Fitting a minibinder to a sporulation initiation phosphoprotein

The binder covers a sheet of strands and a neighbouring helix on the sporulation initiation phosphoprotein of Halalkalibacterium. Acidic side chains are scattered over both, with exposed methionine, leucine, isoleucine and phenylalanine among them. All structures and outcomes described here come from computation, and none has been measured.

The target sequence, which may be one domain of the protein: MTSKKDMLDVLRHSRHDWLNVIQLIKGYLALERYDRIEEVLEIAIQQALNESKLSNLSIPNVSCYLLTFNWLQPPYTLEFEVMGEVTDLQSIEQELESLVRAAADLFKAHCSLERENHLLLTFQLFPDFLRLTFDFQGKLCRLEELETALKHVLQKREDSFELREEECVFSVCFEKK

The starting binder, 63 residues long: MPMLERLRREAFRLARGRGDEEIFRRFRRRYRRYAAFPEQRRELHRMIRRLFGPDADAFLARL

The binder's N-terminus and first helix lie near target Glu81 and Leu120. Its second helix presents a row of arginines to the sheet, and the following loop sets Phe37 against target Met83 and Phe126. Each trial mutates the best design so far, and only improvements are carried forward.

Trial 1 combines M1N and R30Y. Binder Met1 rests against target Gln46 and Glu81, while Arg30 forms a salt bridge with target Asp135. The variant scores level with the start and is set aside. Both new side chains only graze the target, but contacts gained elsewhere, including a hydrogen bond from binder Arg26 to target Gln137, may compensate.

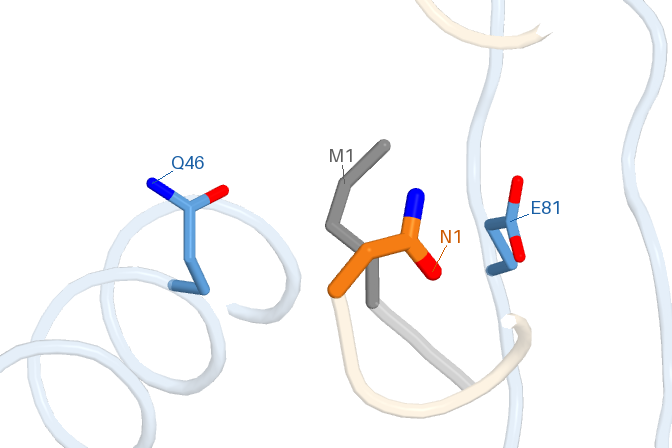
M1N near target Gln46 and Glu81, with the old side chain gray, the new one orange and target residues blue. Throughout, dashed lines are the polar contacts of just the one model drawn; the discussion ignores those that don't recur across predictions.

Trial 2 makes R32E in the second helix, where Arg32 has no stable contact with the target. The result is a predicted gain, and the mutation is kept. Glu32 makes no stable contact either, but the binder shifts, bringing its Pro2 and Glu5 against target Ile43. A glutamate may ease repulsion within this arginine-rich helix and so help indirectly.

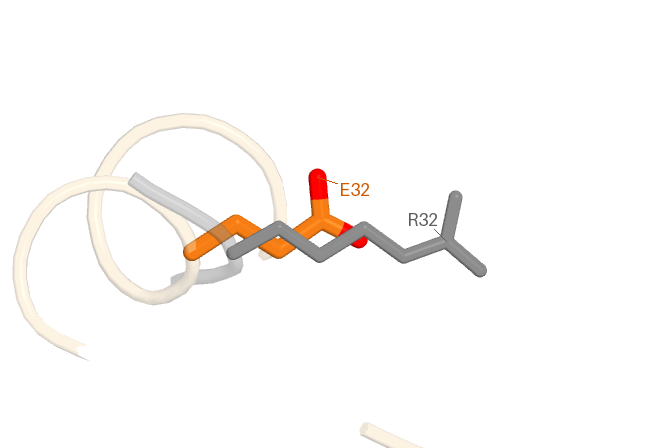
R32E, with no target residue close enough to be drawn.

Trial 3 tests R33A. Binder Arg33 lies across target Thr122 and Thr133, pairs with Asp135 and makes a backbone hydrogen bond to Gln124. Predicted affinity is essentially unchanged, so arginine stays. Alanine retains only the backbone bond, and the binder shifts to make different N-terminal contacts. Despite its many contacts, the long side chain appears dispensable.

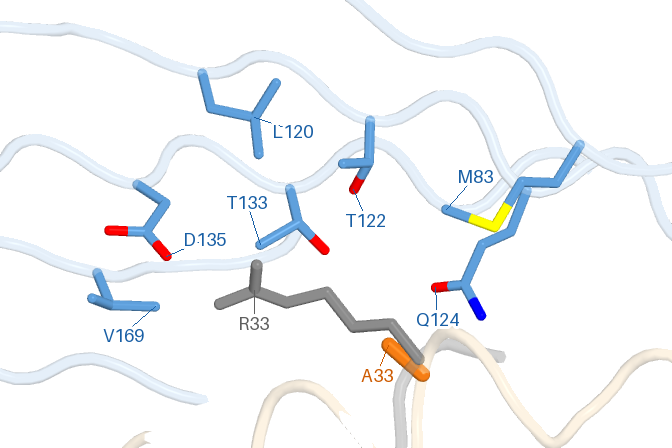
R33A among target Thr122, Gln124, Thr133 and Asp135.

Trial 4 introduces R25K. Binder Arg25 forms salt bridges with target Glu162 and Glu167, close to the like charge of target Arg164. The variant scores below the best design so far. Lysine preserves the charge but holds no lasting contact, suggesting that these carboxylates call for arginine's longer reach and broad guanidinium group.

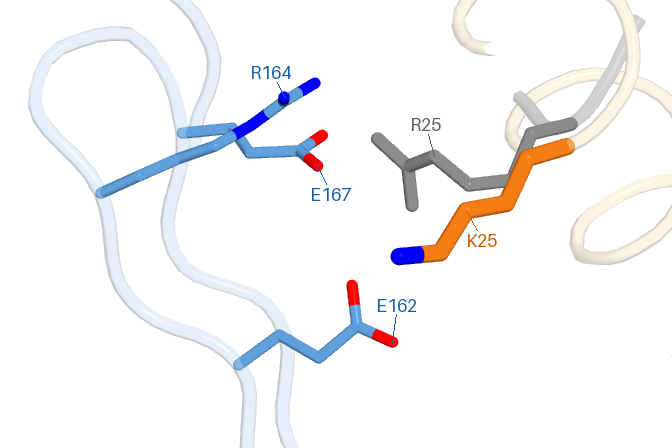
R25K beside target Glu162, Arg164 and Glu167.

Trial 5 pairs R26N with R33H. Binder Arg26 brushes target Gln137 and Glu167, and Arg33 spans the target's Thr122, Thr133 and Asp135. Together the mutations are expected to reduce affinity. His33 keeps the backbone bond and the Thr133 contact but lacks the salt bridge, and binder Ala36 leaves target Phe126. Since alanine was tolerated at 33, the missing bridge is an unlikely sole cause; histidine's shape or the change at 26 may matter.

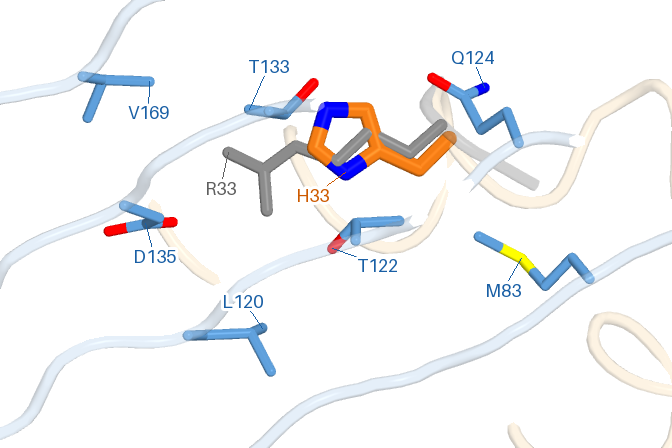
R33H near target Thr122, Gln124, Thr133 and Asp135.

Trial 6 reverses a charge with R6E, where binder Arg6 leans on target His118. This design comes out behind in the prediction. Glu6 finds no stable partner, and the binder moves. With target Glu79 and Asp135 in the vicinity, a negative charge probably suits the site poorly.

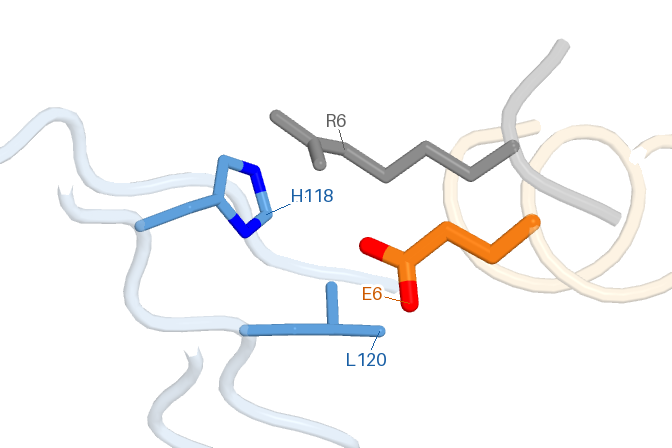
R6E beside target His118 and Leu120.

Trial 7 makes E22V and R30K. Binder Glu22 pairs with target Arg164 but also sits near target Glu167, while Arg30 now only skims the target's Leu120 and Asp135. The prediction hardly changes, and neither mutation is kept. Val22 loses contact and Lys30 remains peripheral. Removing the glutamate takes away both an attraction and a repulsion, which may roughly cancel.

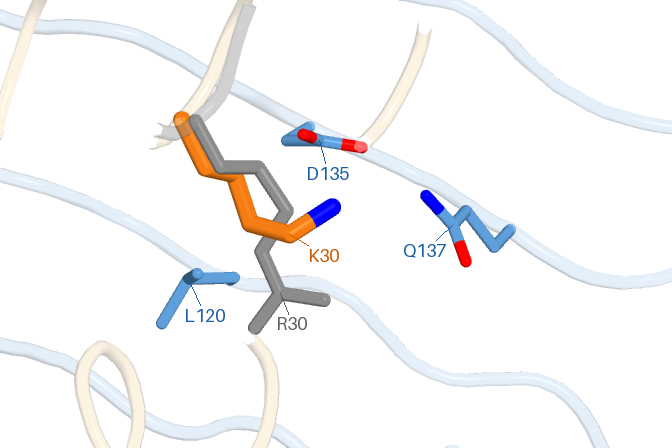
R30K near target Leu120, Asp135 and Gln137.

Trial 8 combines L4E and R29E. Binder Leu4 grazes target Gln46, whereas Arg29 bridges target Glu162 and Glu167 and rests on Val169. A large predicted loss follows. Glu4 touches target Ile43, but Glu29 faces the target's Asp135, Glu162 and Glu167. Turning attraction into repulsion at this acidic cluster is the likeliest cause, although the two mutations are not tested separately.

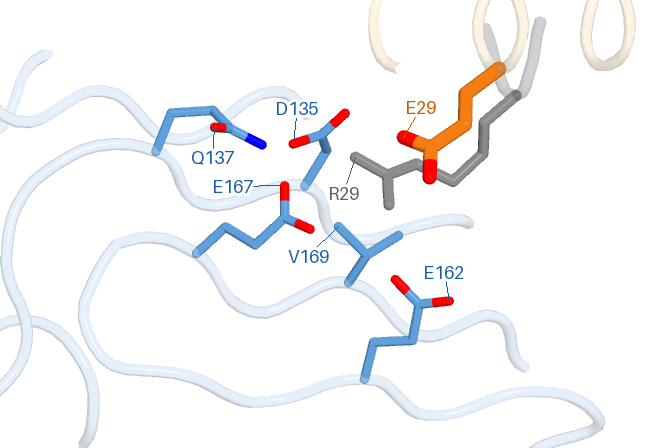
R29E facing target Asp135, Glu162, Glu167 and Val169.

Trial 9 brings together R6Y, R26T and Q40I. Binder Arg6 contacts target His118, Arg26 lightly touches target Gln137 and Glu167, and Gln40 in the third helix lies against target Met83. The variant scores far below the best design so far. It cannot be placed reliably on the target, so there are no contacts to explain the loss or divide it among the mutations.

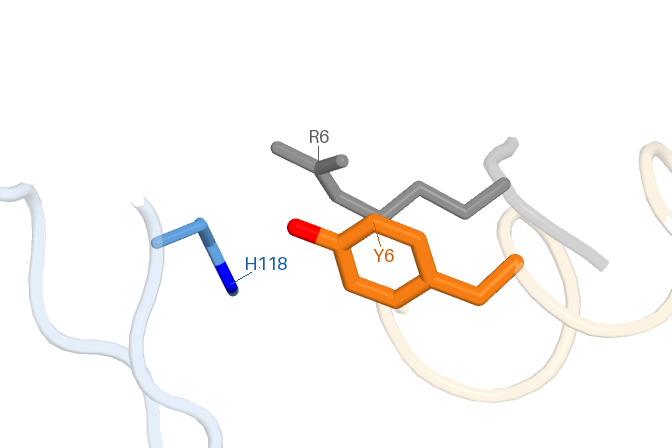
R6Y with target His118.

Trial 10 makes E5A, R33W and F37M. Binder Glu5 touches target Ile43, Arg33 lies across the sheet, and Phe37 covers target Met83, Gly84, Gln124 and Phe126. The combination is expected to reduce affinity. Ala5 loses contact, Met37 no longer reaches Gly84, and Trp33 settles on target Arg131, Thr133 and Val169. The binder shifts and its Arg25 separates from target Glu167, so accommodating the new shapes may disturb pairings farther along the helix.

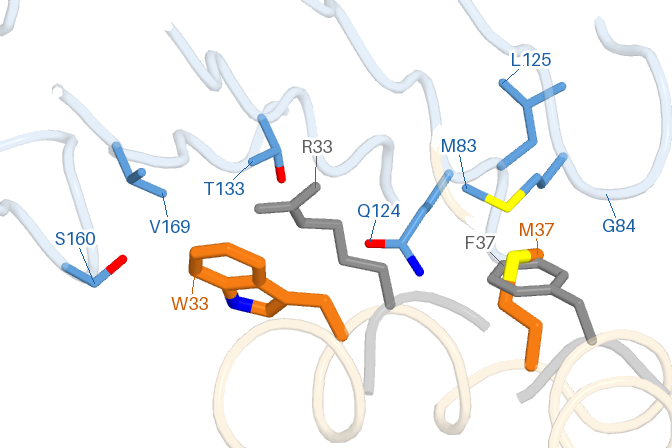
R33W and F37M near target Met83, Gly84, Gln124, Thr133 and Val169.

Trial 11 joins M1T to R26N. Both old residues make only glancing contacts, binder Met1 with target Glu79 and His118, and Arg26 with target Gln137 and Glu167. The design comes out far behind in the prediction. Thr1 gains a hydrogen bond to Glu79, but binder Glu22 loses its bridge to target Arg164, and binder Glu43 approaches the like charge of target Glu42. These distant changes may outweigh the new bond.

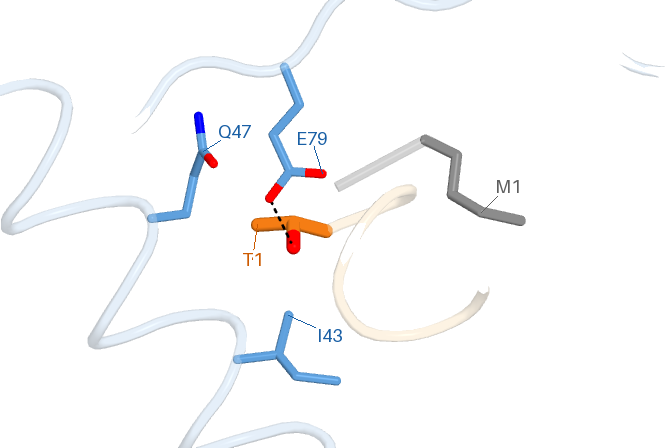
M1T near target Ile43, Gln47 and Glu79, with the old binder laid onto the new pose.

Trial 12 tries E5Q and R33K, where binder Glu5 meets target Ile43 and Arg33 pairs with target Asp135. The outcome is a predicted loss. Lys33 turns to target Glu81 and hydrogen-bonds to Thr122, while binder Gln5 only brushes Ile43 and Pro2 leaves it. Looser packing on the target helix may be responsible, but neither mutation is isolated.

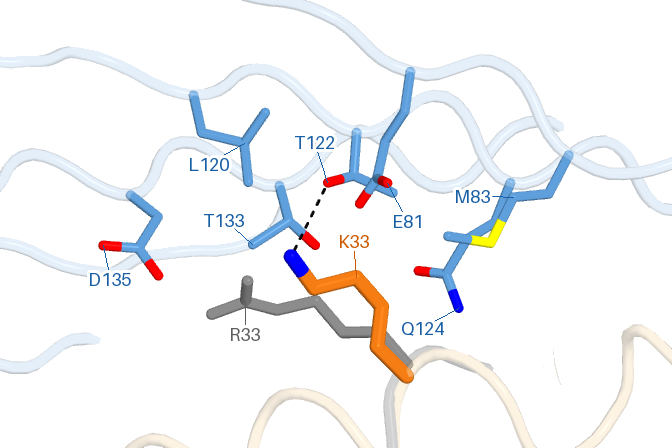
R33K among target Glu81, Thr122, Gln124 and Asp135.

Trial 13 combines R26N with R29K. Binder Arg26 sits at the edge of the acidic cluster, and Arg29 engages target Glu162, Glu167 and Val169. Predicted affinity falls sharply. Lys29 keeps both salt bridges but loses the valine, and in the shifted complex binder Arg25 parts from Glu162. Charge alone may be insufficient at 29, although every variant containing R26N has also fallen behind.

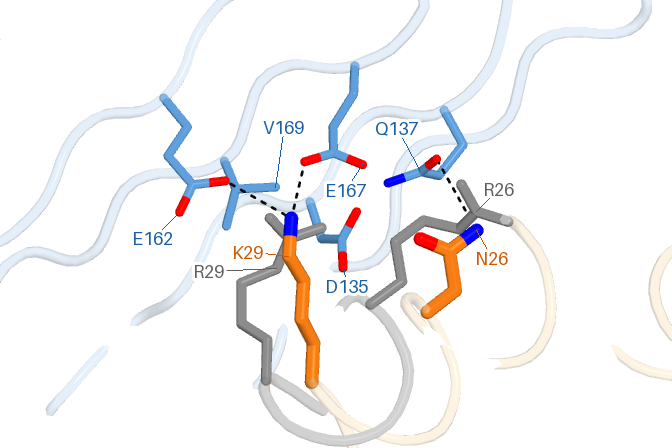
R29K and R26N near target Gln137, Glu162, Glu167 and Val169.

Trial 14 introduces M3P, E5Q and D55R. Binder Met3 lies against target Glu81 and Glu5 against target Ile43, while Asp55 in the fourth helix has no stable target contact. The variant comes out ahead in the prediction, and all three mutations are carried forward. Pro3 rests on target Glu79 and Leu120, Gln5 stays on Ile43, and Arg55 remains out of contact. Proline may steady the start of the first helix, and a more positive binder may suit the acidic surface, but the contributions cannot be separated.

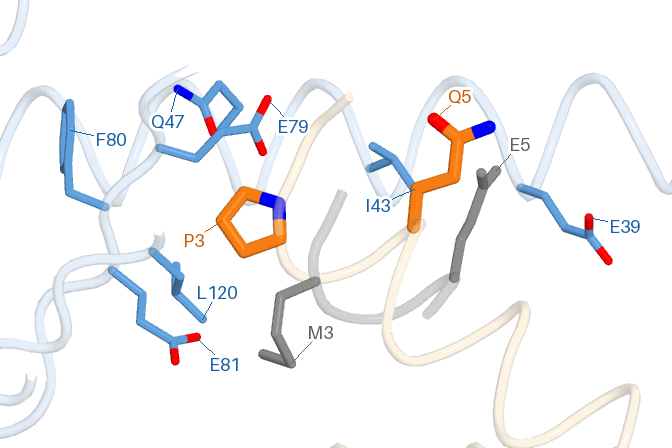
M3P and E5Q near target Ile43, Glu79, Glu81 and Leu120.

Trial 15 tests M47I in the third helix, where Met47 makes no lasting contact with the target. It scores below the best design so far. Ile47 is also out of contact, yet binder Pro3 leaves target Glu79 and binder Arg30 loses a salt bridge it now makes with target Glu81. A branched side chain may alter the binder's internal packing and, through it, the interface.

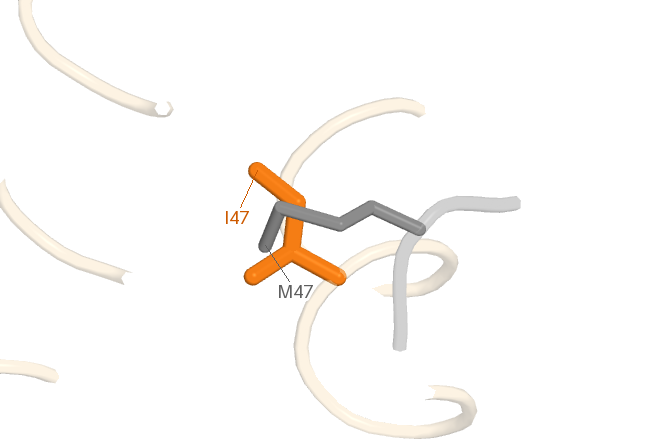
M47I, with no target residue near enough to be shown.

Trial 16 makes M1I, at a binder residue that now forms a backbone hydrogen bond with target Glu79. The mutation is expected to reduce affinity. That bond survives, but binder Leu4 leaves target Gln46, and Arg30 loses target Glu81 and Leu120. The cost appears to be indirect, since the contact at position 1 does not explain it.

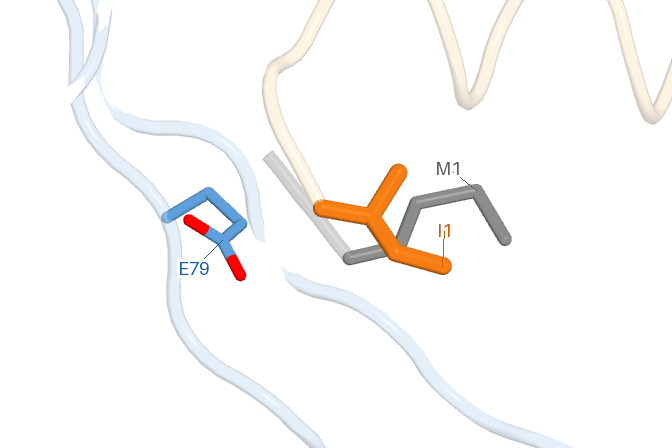
M1I beside target Glu79.

Trial 17 pairs R8F with E43I, both facing the target helix. Binder Arg8 forms a salt bridge with target Glu42, and binder Glu43 hydrogen-bonds to target Gln46. The pair gives a predicted loss. Phe8 lies against target Glu39 and the new isoleucine against Gln46, while binder Arg30 and Tyr34 lose their bonds to target Glu81. The new packing seemingly fails to repay the lost polar interactions.

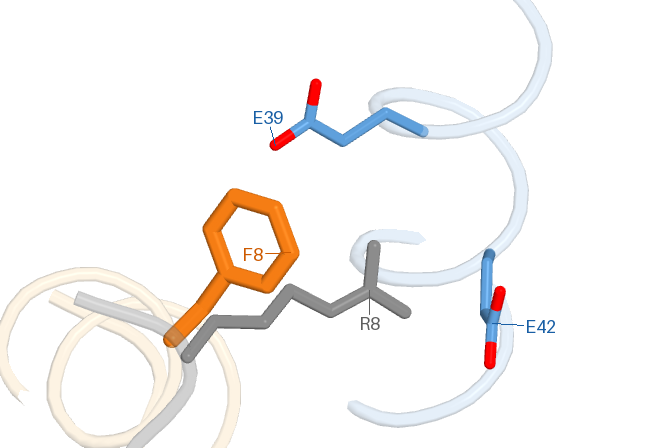
R8F in the double mutant, near target Glu39 and Glu42.

Trial 18 makes R8F alone, again replacing the binder arginine that pairs with target Glu42. This variant also comes out behind in the prediction. Phe8 has no stable contact, and binder Arg50 loses its own bridge to Glu42. This acidic stretch appears to prefer a positive side chain to an aromatic ring, and R8F could account for the preceding loss.

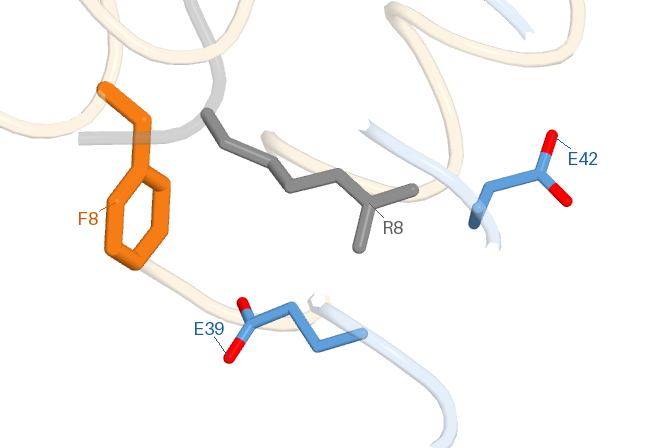
R8F alone, near target Glu39 and Glu42.

Trial 19 combines R18E and E43I. Binder Arg18 occupies a loop with no stable target contact, and Glu43 hydrogen-bonds to target Gln46. The result is a large predicted gain, and both mutations are kept. Binder Ile43 fits against target Glu42 and Gln46, and binder Arg46 gains a salt bridge to Glu42. Replacing a carboxylate beside that glutamate plausibly removes repulsion while adding packing, this time with binder Arg8 intact. An indirect contribution from R18E remains possible.

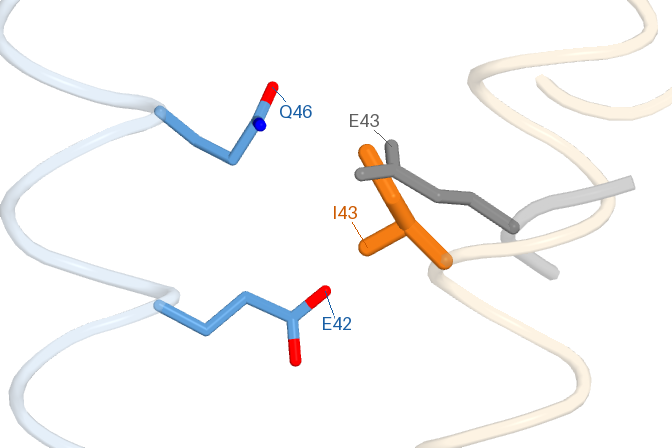
E43I beside target Glu42 and Gln46.

The design from trial 19 is the best overall and scores far above the start in the prediction. It carries M3P, E5Q, R18E, R32E, E43I and D55R.

Its sequence: MPPLQRLRREAFRLARGEGDEEIFRRFRRRYERYAAFPEQRRILHRMIRRLFGPRADAFLARL

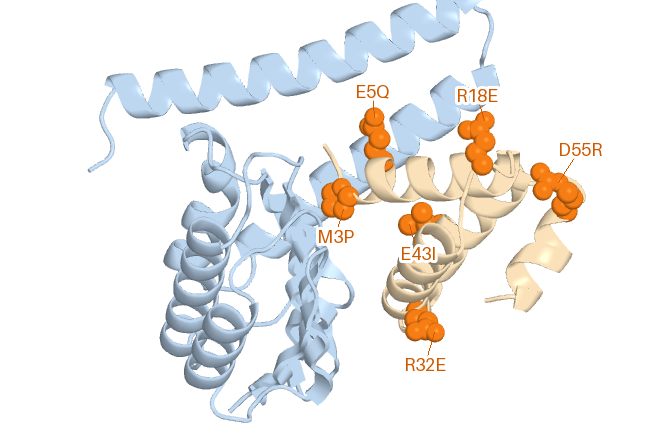
The final complex, with the target pale blue, the binder pale orange and side chains that differ from the start as orange spheres.

On the target's sheet, the predictions favor arginines at binder positions 25 and 29, facing the acidic cluster of Asp135, Glu162 and Glu167. Lysine falls short at 25, and variants that change 29 or nearby Arg26 all lose ground, though always alongside other mutations. Binder Arg6 is preferred to glutamate beside target His118 and Glu79. Binder Tyr34, Ala36 and Phe37 supply aromatic and nonpolar cover for target Met83 and Phe126, although none is tested alone. Position 33 keeps its backbone bond to target Gln124 with every side chain tried, and alanine serves about as well as arginine.

Along the target's helix, the favored design places binder Pro2, Leu4 and Gln5 on target Ile43, with Pro3 on the adjacent sheet. It sets a nonpolar residue at binder position 43 against target Glu42 and Gln46, and offers arginines at 8, 46 and 50 to the target's Glu38, Glu39 and Glu42. The predictions argue against pointing carboxylates at either acidic patch, against phenylalanine at binder position 8, and against isoleucine in place of binder Met1 or Met47. They favor keeping positive charge where it reaches the target's acids and confining added glutamates to positions away from the interface, such as 18 and 32.